Q: What is the target, and where does the binder sit?

A: It is a bacterial thioesterase domain-containing protein, possibly just one domain of it. The site combines strands, loops and a helix near the C-terminus. All structures and binding outcomes here come from computation, and none is measured.

Q: The target sequence is: MTKLGWQPNHSFIVRMKTWFDQTDGLGILHHSHYVLLMERAQKTFFVEVMGKDTLDPAIAPDVYVVVRDLQLHYHSPIRPECEVDVILKVKKVRAAGLTVDFEFRSTDHSVLYARGSRTVCRLEGTSHQPCPWTEEFREKHEKLIG

The starting antibody Fv, numbered sequentially along each chain, is: VH: DVQLQESGPSLVKPSQTLSLTCSVTGDSVTNMQLSWIRKFPGNRLEYMGYVDIVGKTNYNPSLKSRISITRDTSKNQYYLDLNSVTTEDTATYYCANWQLKYWGQGTLVTVSA VL: DIVLTQSPATLSVTPGNSVSLSCRASQSIRYDLHWYQQKSHESPRLLIKYASDLESGIPSRFRGRGRGTRFRLSINSVETEDFGMYFCQQSRTENWTFGGGTKLEIK

Co-folded model of the target and the binder:
């Protein structure tokens, strides 16, 4: 996968290859694989925004999250093997929640494959209860709402 | 390691077209949004335009009638063409990525008869 | 177009002292303000992005703050390598604009 990076409207693009073993019986990308692409793209986005590539909450306390909500709307099939641009944009930052909007497009952006959103919630590492983002996380993500 | 380097003439006559090349190493021009910035005598910086990853362009309105930014993905280069130059176009020209983190070394272009 | 006004135009300082540079926008640009240093015969170097985010590899003596229309760049304990030109730049609109610059020079 290739990090294409920031765009003028605060969106972020990750280019990913799709492979024939990710297809359903009709030869199109399995609907569930979009979720994996979203997760991988959002992890790349987190590292880019925060400058920290670690799973250790003692170093990066905002990494301990669960997915609260996931929405996908399919417009055109992806036919592997091809590259897909996954386009992320911060929609909303709540005290313990982050909603990111997604688009899946052809590499020339002329075909819209799908749209969606993913909402994560930060948890406190010992109690596993929702807890507010760090001030750093909140400030850095709020700047990207456009 | 991304590197950008400007090349082209250092002297251009009035009314001609100023043509510059930016050579990119360390990444593909299709993976980057690439811009041109110029610095006039007296230290004034001006954004000129950019080309995005899909080849769409955005230009400074003051230059819109005279500027063209293009790229050649096979050579990993992108280009500035500025038509109908005057002495007012004398400046140091920089290529840079969209976030203005990676800059070329700059090339001074003088417009004089 | 969004006009960025930098002040002062020139700032003289003895190494070891601290300084603050100002950038004012003609309309709100929220956080979309970036700071650059340019030394003689060098290309601009990005220092601060999005008003306050220190770029990787930039010393912690540089600090940005502000939002909306008023922004400041502070340099704690100026070092001899810090002398040169400082520019602010806005990216709120697609027609990016730069401030006129502040020259930081040795007193």

How do they meet?

A: In the model, the heavy chain covers the target's Leu4, Trp6, Gln7 and Pro8 in a strand, plus Asp108 and His109 in a loop. The light chain reaches His10 and the stretch from Lys140 to Ile145.

Q: What does heavy Gln33Leu, in CDR-H1, do?

A: The predicted effect is positive. Gln33 hydrogen-bonds to the target's Gln7 and Trp6 backbone and packs against Gln7 and Pro8. Leucine keeps only the Pro8 contact. A nonpolar neighbour for the proline ring may be worth more than hydrogen bonds that water could also supply. This becomes the working design.

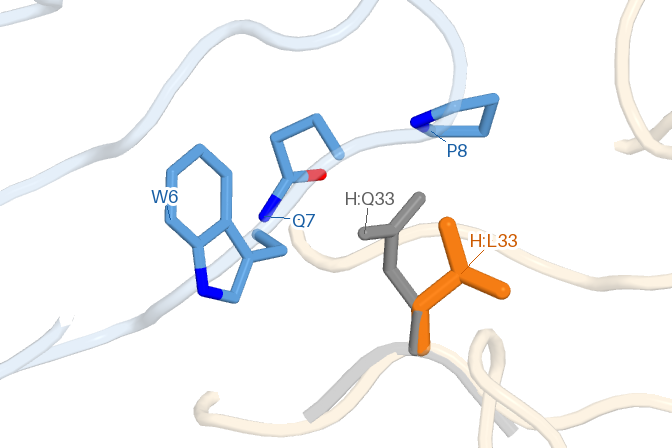
Heavy Gln33Leu by the target's Trp6, Gln7 and Pro8, with the old side chain gray, the new one orange and target residues blue. Each close-up shows one of several predicted models, with close polar atoms joined by dashes; a bond that most other predictions lack is treated as absent in the text.

Q: What about heavy Val54Leu in CDR-H2 with heavy Trp98Tyr in CDR-H3?

A: The pair comes out ahead in the prediction. Leu54 lies against the target's Asp108 and His109, as valine does. Tyr98 keeps tryptophan's contacts with Gln7 and Pro8 but loses Trp6, and heavy Tyr50 eases away from Pro8. The contacts don't explain the gain, and neither substitution can be credited alone. Both join the working design.

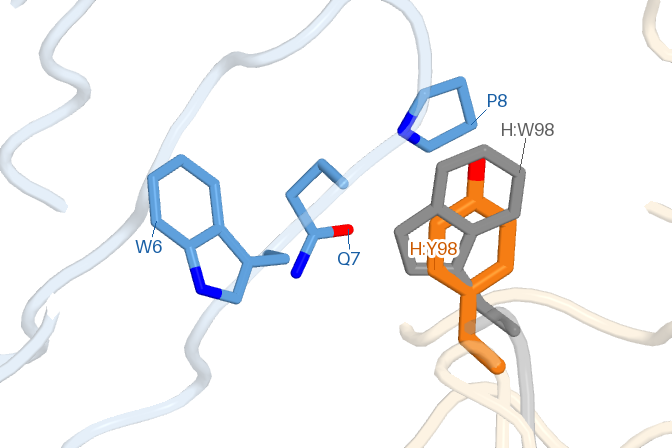
Heavy Trp98Tyr by the target's Trp6, Gln7 and Pro8.

Q: And heavy Asn58Phe, in CDR-H2?

A: It is predicted to be neutral. Neither side chain touches the target steadily, so the ring apparently has nothing to bury itself against. Asn58 stays.

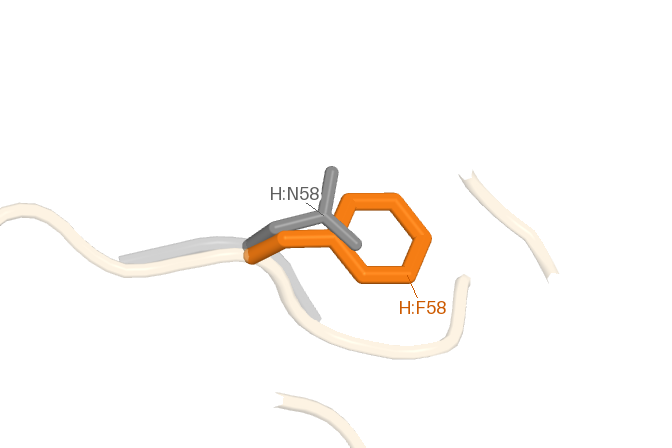
Heavy Asn58Phe, with no target residue close enough to draw.

Q: How does heavy Val29Ile, in CDR-H1, fare?

A: It comes out level in the prediction. Isoleucine adds a little bulk but, like valine, makes no lasting target contact. Val29 is kept.

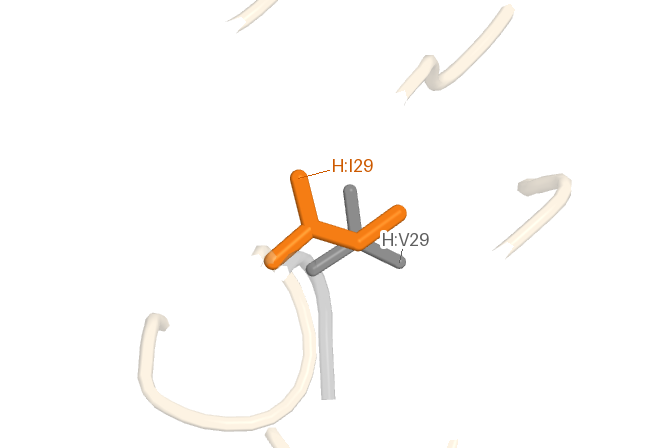
Heavy Val29Ile, with no target residue near enough to show.

Q: What happens with heavy Leu33Phe?

A: This design comes out behind in the prediction. Phenylalanine keeps leucine's contact with the target's Pro8 and also reaches Gln7, but touching more need not mean fitting better. The rigid ring may be too bulky here, and Leu33 remains.

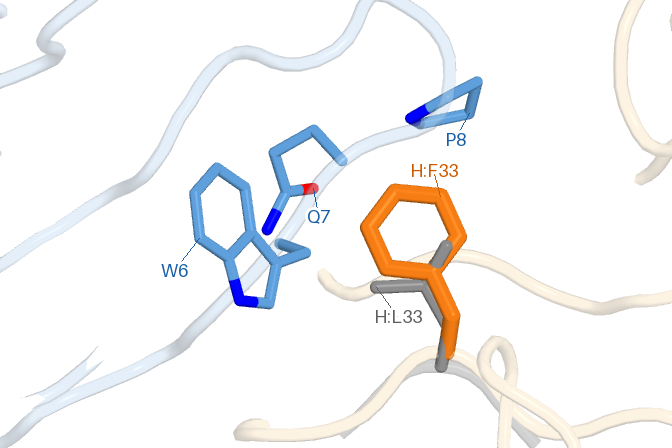
Heavy Leu33Phe by the target's Trp6, Gln7 and Pro8.

Q: What of heavy Ile53Glu, in CDR-H2?

A: It is predicted to be strongly deleterious. In the working design, Ile53 only grazes the target's Leu4, Gln7, Ile13, Asp85 and His109. With glutamate, the model cannot place the antibody reliably. A negative charge plausibly suits neither the nonpolar Leu4 and Ile13 nor the acidic Asp85. Ile53 stays.

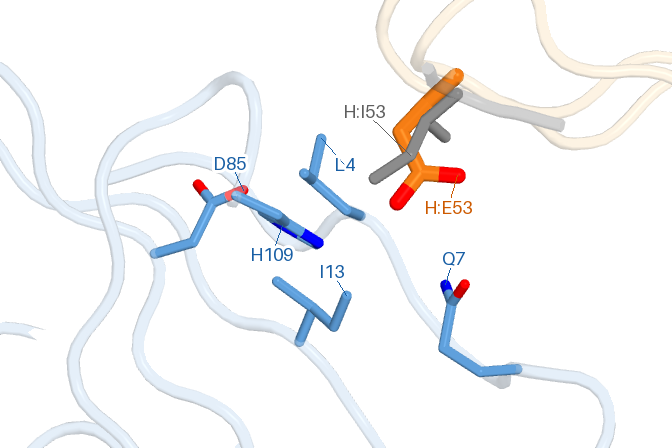
Heavy Ile53Glu among the target's Leu4, Gln7, Ile13, Asp85 and His109.

Q: And heavy Tyr50Leu with heavy Ile53Ser, both in CDR-H2?

A: The predicted effect is strongly negative. Leu50 loses tyrosine's faint contact with the target's Pro8, and Ser53 brushes only Gln7. Heavy Leu33 comes off Pro8 and light Tyr50 off His10, although heavy Tyr98 gains a hydrogen bond to the Gln7 backbone. The smaller side chains may loosen the surrounding packing, but their effects can't be separated. Neither is kept.

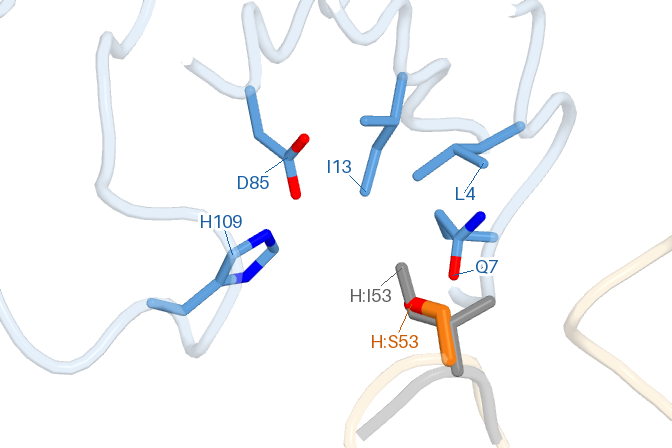
Heavy Ile53Ser among the target's Leu4, Gln7, Ile13, Asp85 and His109.

Q: What does heavy Gln99Arg, in CDR-H3, do?

A: The prediction hardly moves. Both residues rest against the target's Trp6, and the added charge finds no new partner. Gln99 stays.

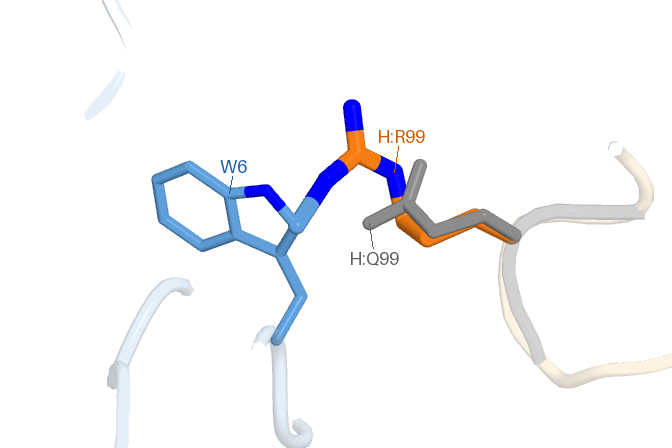
Heavy Gln99Arg beside the target's Trp6.

Q: How about heavy Tyr50Leu with light Tyr31Lys, in CDR-L1?

A: The design comes out far behind in the prediction. Light Tyr31 packs against the target's Lys143 and heavy Tyr50 skims Pro8, whereas the variant has no dependable placement. Lysine beside lysine could be repulsive, but heavy Tyr50Leu also appears in the earlier large loss and may be responsible. Both tyrosines remain.

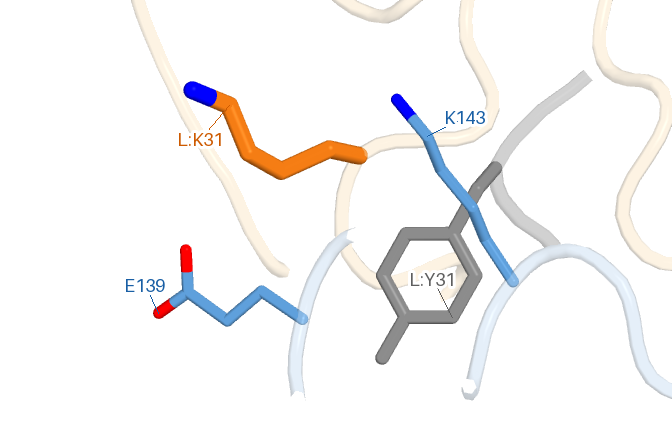
Light Tyr31Lys near the target's Glu139 and Lys143.

Q: And light Trp96Phe, in CDR-L3?

A: It is predicted to be beneficial. Neither ring contacts the target steadily, but light Glu94 now packs against the target's Pro8. The smaller ring may let the loop settle closer, which would make the benefit indirect. Phe96 enters the working design.

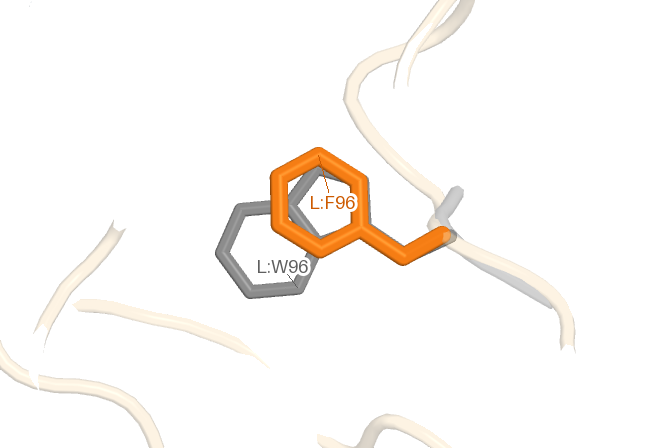
Light Trp96Phe, with no target residue within drawing range.

Q: What about light Arg30Trp with light Tyr31Gln, in CDR-L1?

A: Together they are predicted to be strongly deleterious. Arg30 hydrogen-bonds to the backbone of the target's Glu142 and Ile145, and Tyr31 lies against Lys143. With both replaced, the model finds no trustworthy arrangement. Tryptophan probably cannot match arginine's reach to backbone carbonyls, and glutamine lacks tyrosine's flat face. Either could matter, and neither is adopted.

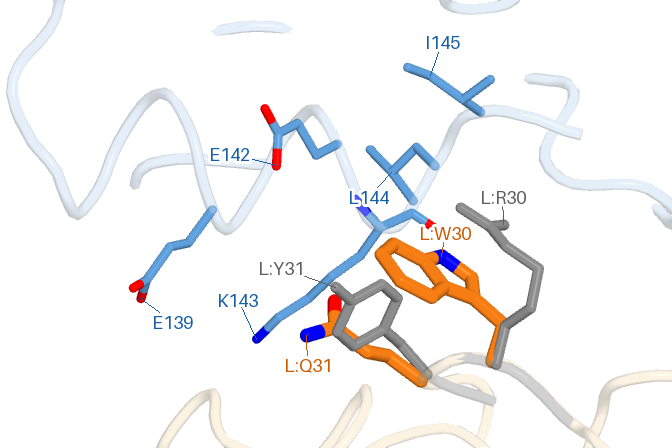
Light Arg30Trp and Tyr31Gln, laid onto the earlier design's pose, by the target's Glu139, Glu142, Lys143, Leu144 and Ile145.

Q: How do light Arg92Ser and light Glu94Leu, in CDR-L3, fare?

A: Their combined predicted effect is neutral. Serine gives up arginine's marginal contacts with the target's His10 and Gly146, while Leu94 meets Pro8 as glutamate does. Neither charge seems essential, and the working design is unchanged.

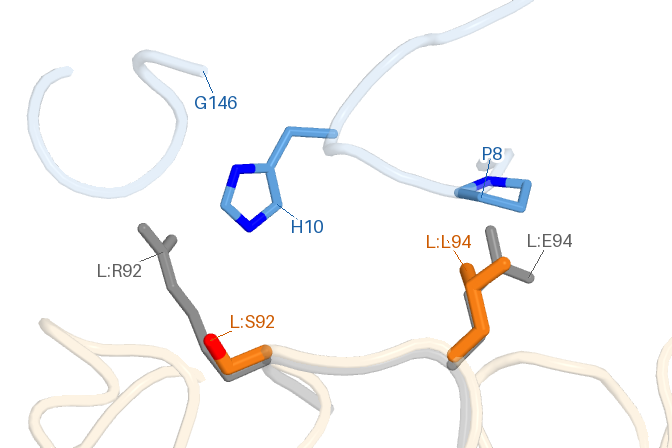
Light Glu94Leu and Arg92Ser near the target's Pro8, His10 and Gly146.

Q: What does heavy Leu33Arg do?

A: It falls far behind in the prediction. Arginine keeps the contact with the target's Pro8 and adds a hydrogen bond to Gln7, which probably cannot repay crowding a long, charged side chain into this spot. Leucine stays, having outdone glutamine, phenylalanine and arginine in the predictions.

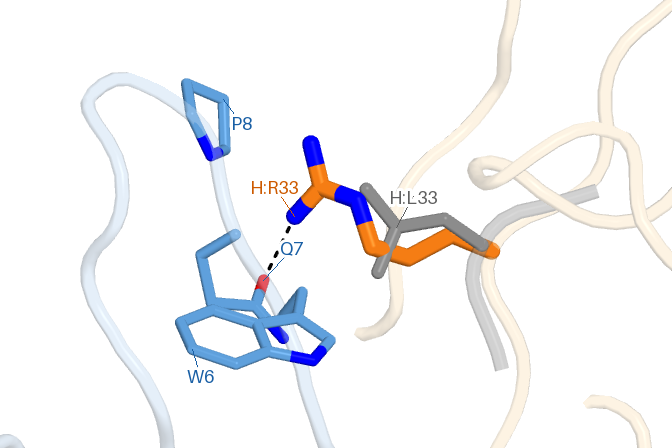
Heavy Leu33Arg by the target's Trp6, Gln7 and Pro8.

Q: And heavy Tyr98Phe?

A: It is predicted to be neutral. Both rings pack against the target's Gln7 and Pro8, suggesting that the hydroxyl contributes little. Tyr98 is retained.

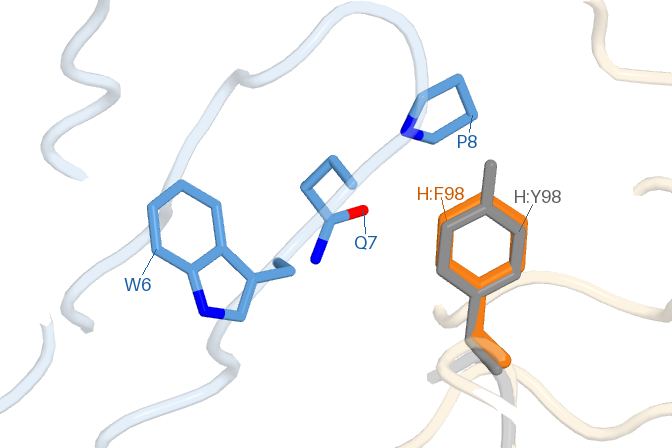
Heavy Tyr98Phe by the target's Trp6, Gln7 and Pro8.

Q: What happens with heavy Leu54Asp?

A: The predicted effect is negative. Aspartate trades leucine's packing against the target's Asp108 and His109 for a hydrogen bond to His109, and heavy Tyr98 slips off Gln7. Lost nonpolar cover and a like charge near Asp108 are plausible causes. Leu54 stays.

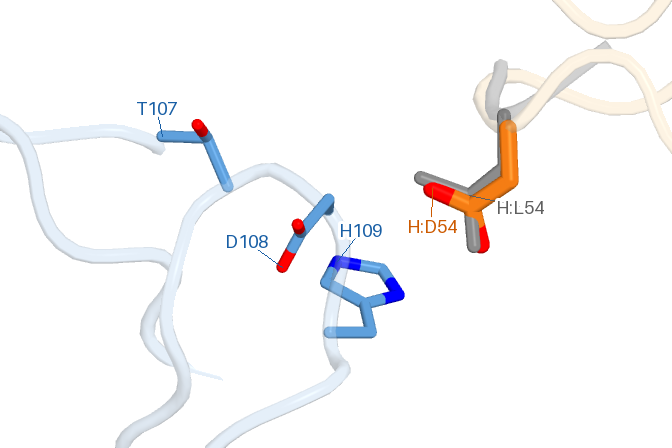
Heavy Leu54Asp by the target's Thr107, Asp108 and His109.

Q: What about light Tyr50Phe in CDR-L2 with light Arg92Ala in CDR-L3?

A: The pair comes out about even in the prediction. Like tyrosine, Phe50 packs against the target's Leu144 and hydrogen-bonds to Lys143 through its own backbone, which needs no hydroxyl. Ala92 drops arginine's slight contacts with His10 and Gly146, and heavy Tyr98 loses Gln7, at no evident net cost. Neither substitution is carried forward.

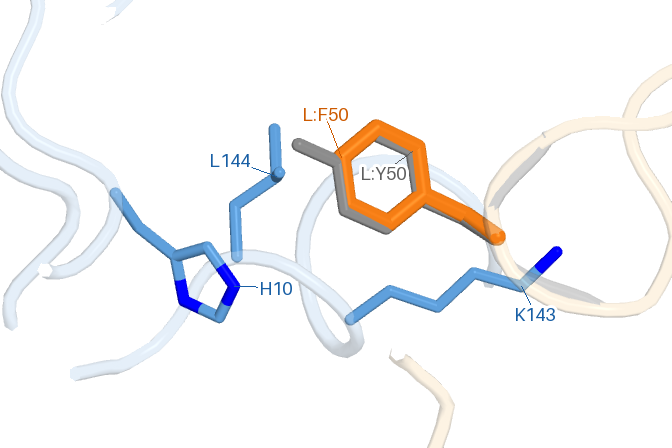
Light Tyr50Phe by the target's His10, Lys143 and Leu144.

Q: Which design is best overall?

A: The one with heavy Gln33Leu, Val54Leu and Trp98Tyr plus light Trp96Phe. It comes out far ahead of the start in the prediction, with a confidently modelled interface.

Its sequence is: VH: DVQLQESGPSLVKPSQTLSLTCSVTGDSVTNMLLSWIRKFPGNRLEYMGYVDILGKTNYNPSLKSRISITRDTSKNQYYLDLNSVTTEDTATYYCANYQLKYWGQGTLVTVSA VL: DIVLTQSPATLSVTPGNSVSLSCRASQSIRYDLHWYQQKSHESPRLLIKYASDLESGIPSRFRGRGRGTRFRLSINSVETEDFGMYFCQQSRTENFTFGGGTKLEIK

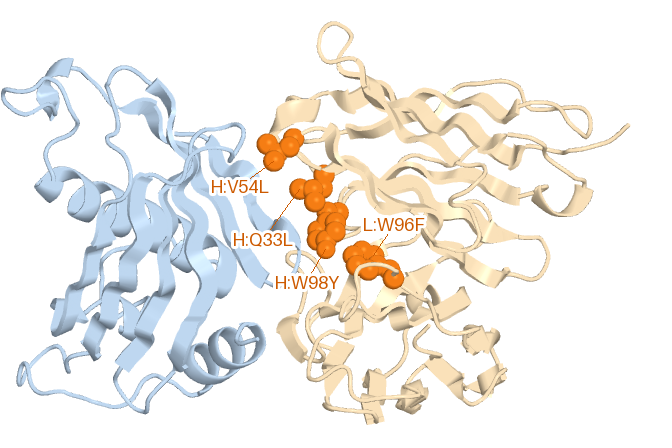
The final complex, with the target pale blue, the binder pale orange and side chains that differ from the start as orange spheres.

Q: What does this target want from a binder?

A: Around the target's Pro8, the predictions favor moderately sized, largely nonpolar side chains: leucine at heavy 33, tyrosine or phenylalanine at heavy 98, and phenylalanine at light 96 in an indirect role. They favor leucine at heavy 54 against Asp108 and His109, and isoleucine at heavy 53. Heavy Asn31 and Gln99 cover Leu4 and Trp6.

On the light chain, they favor keeping Arg30 for backbone hydrogen bonds, Tyr31 against Lys143 and an aromatic ring at 50 against Leu144, though these are only varied in paired substitutions. Light Asp32 hydrogen-bonds to His10, while Ser52 hydrogen-bonds and Asp53 forms a salt bridge to Lys143; their importance is untested.

The predictions disfavor arginine or phenylalanine at heavy 33, acids at heavy 53 and 54, and both combinations containing heavy Tyr50Leu. In these designs, a new hydrogen bond does not make up for lost packing or an ill-placed charge.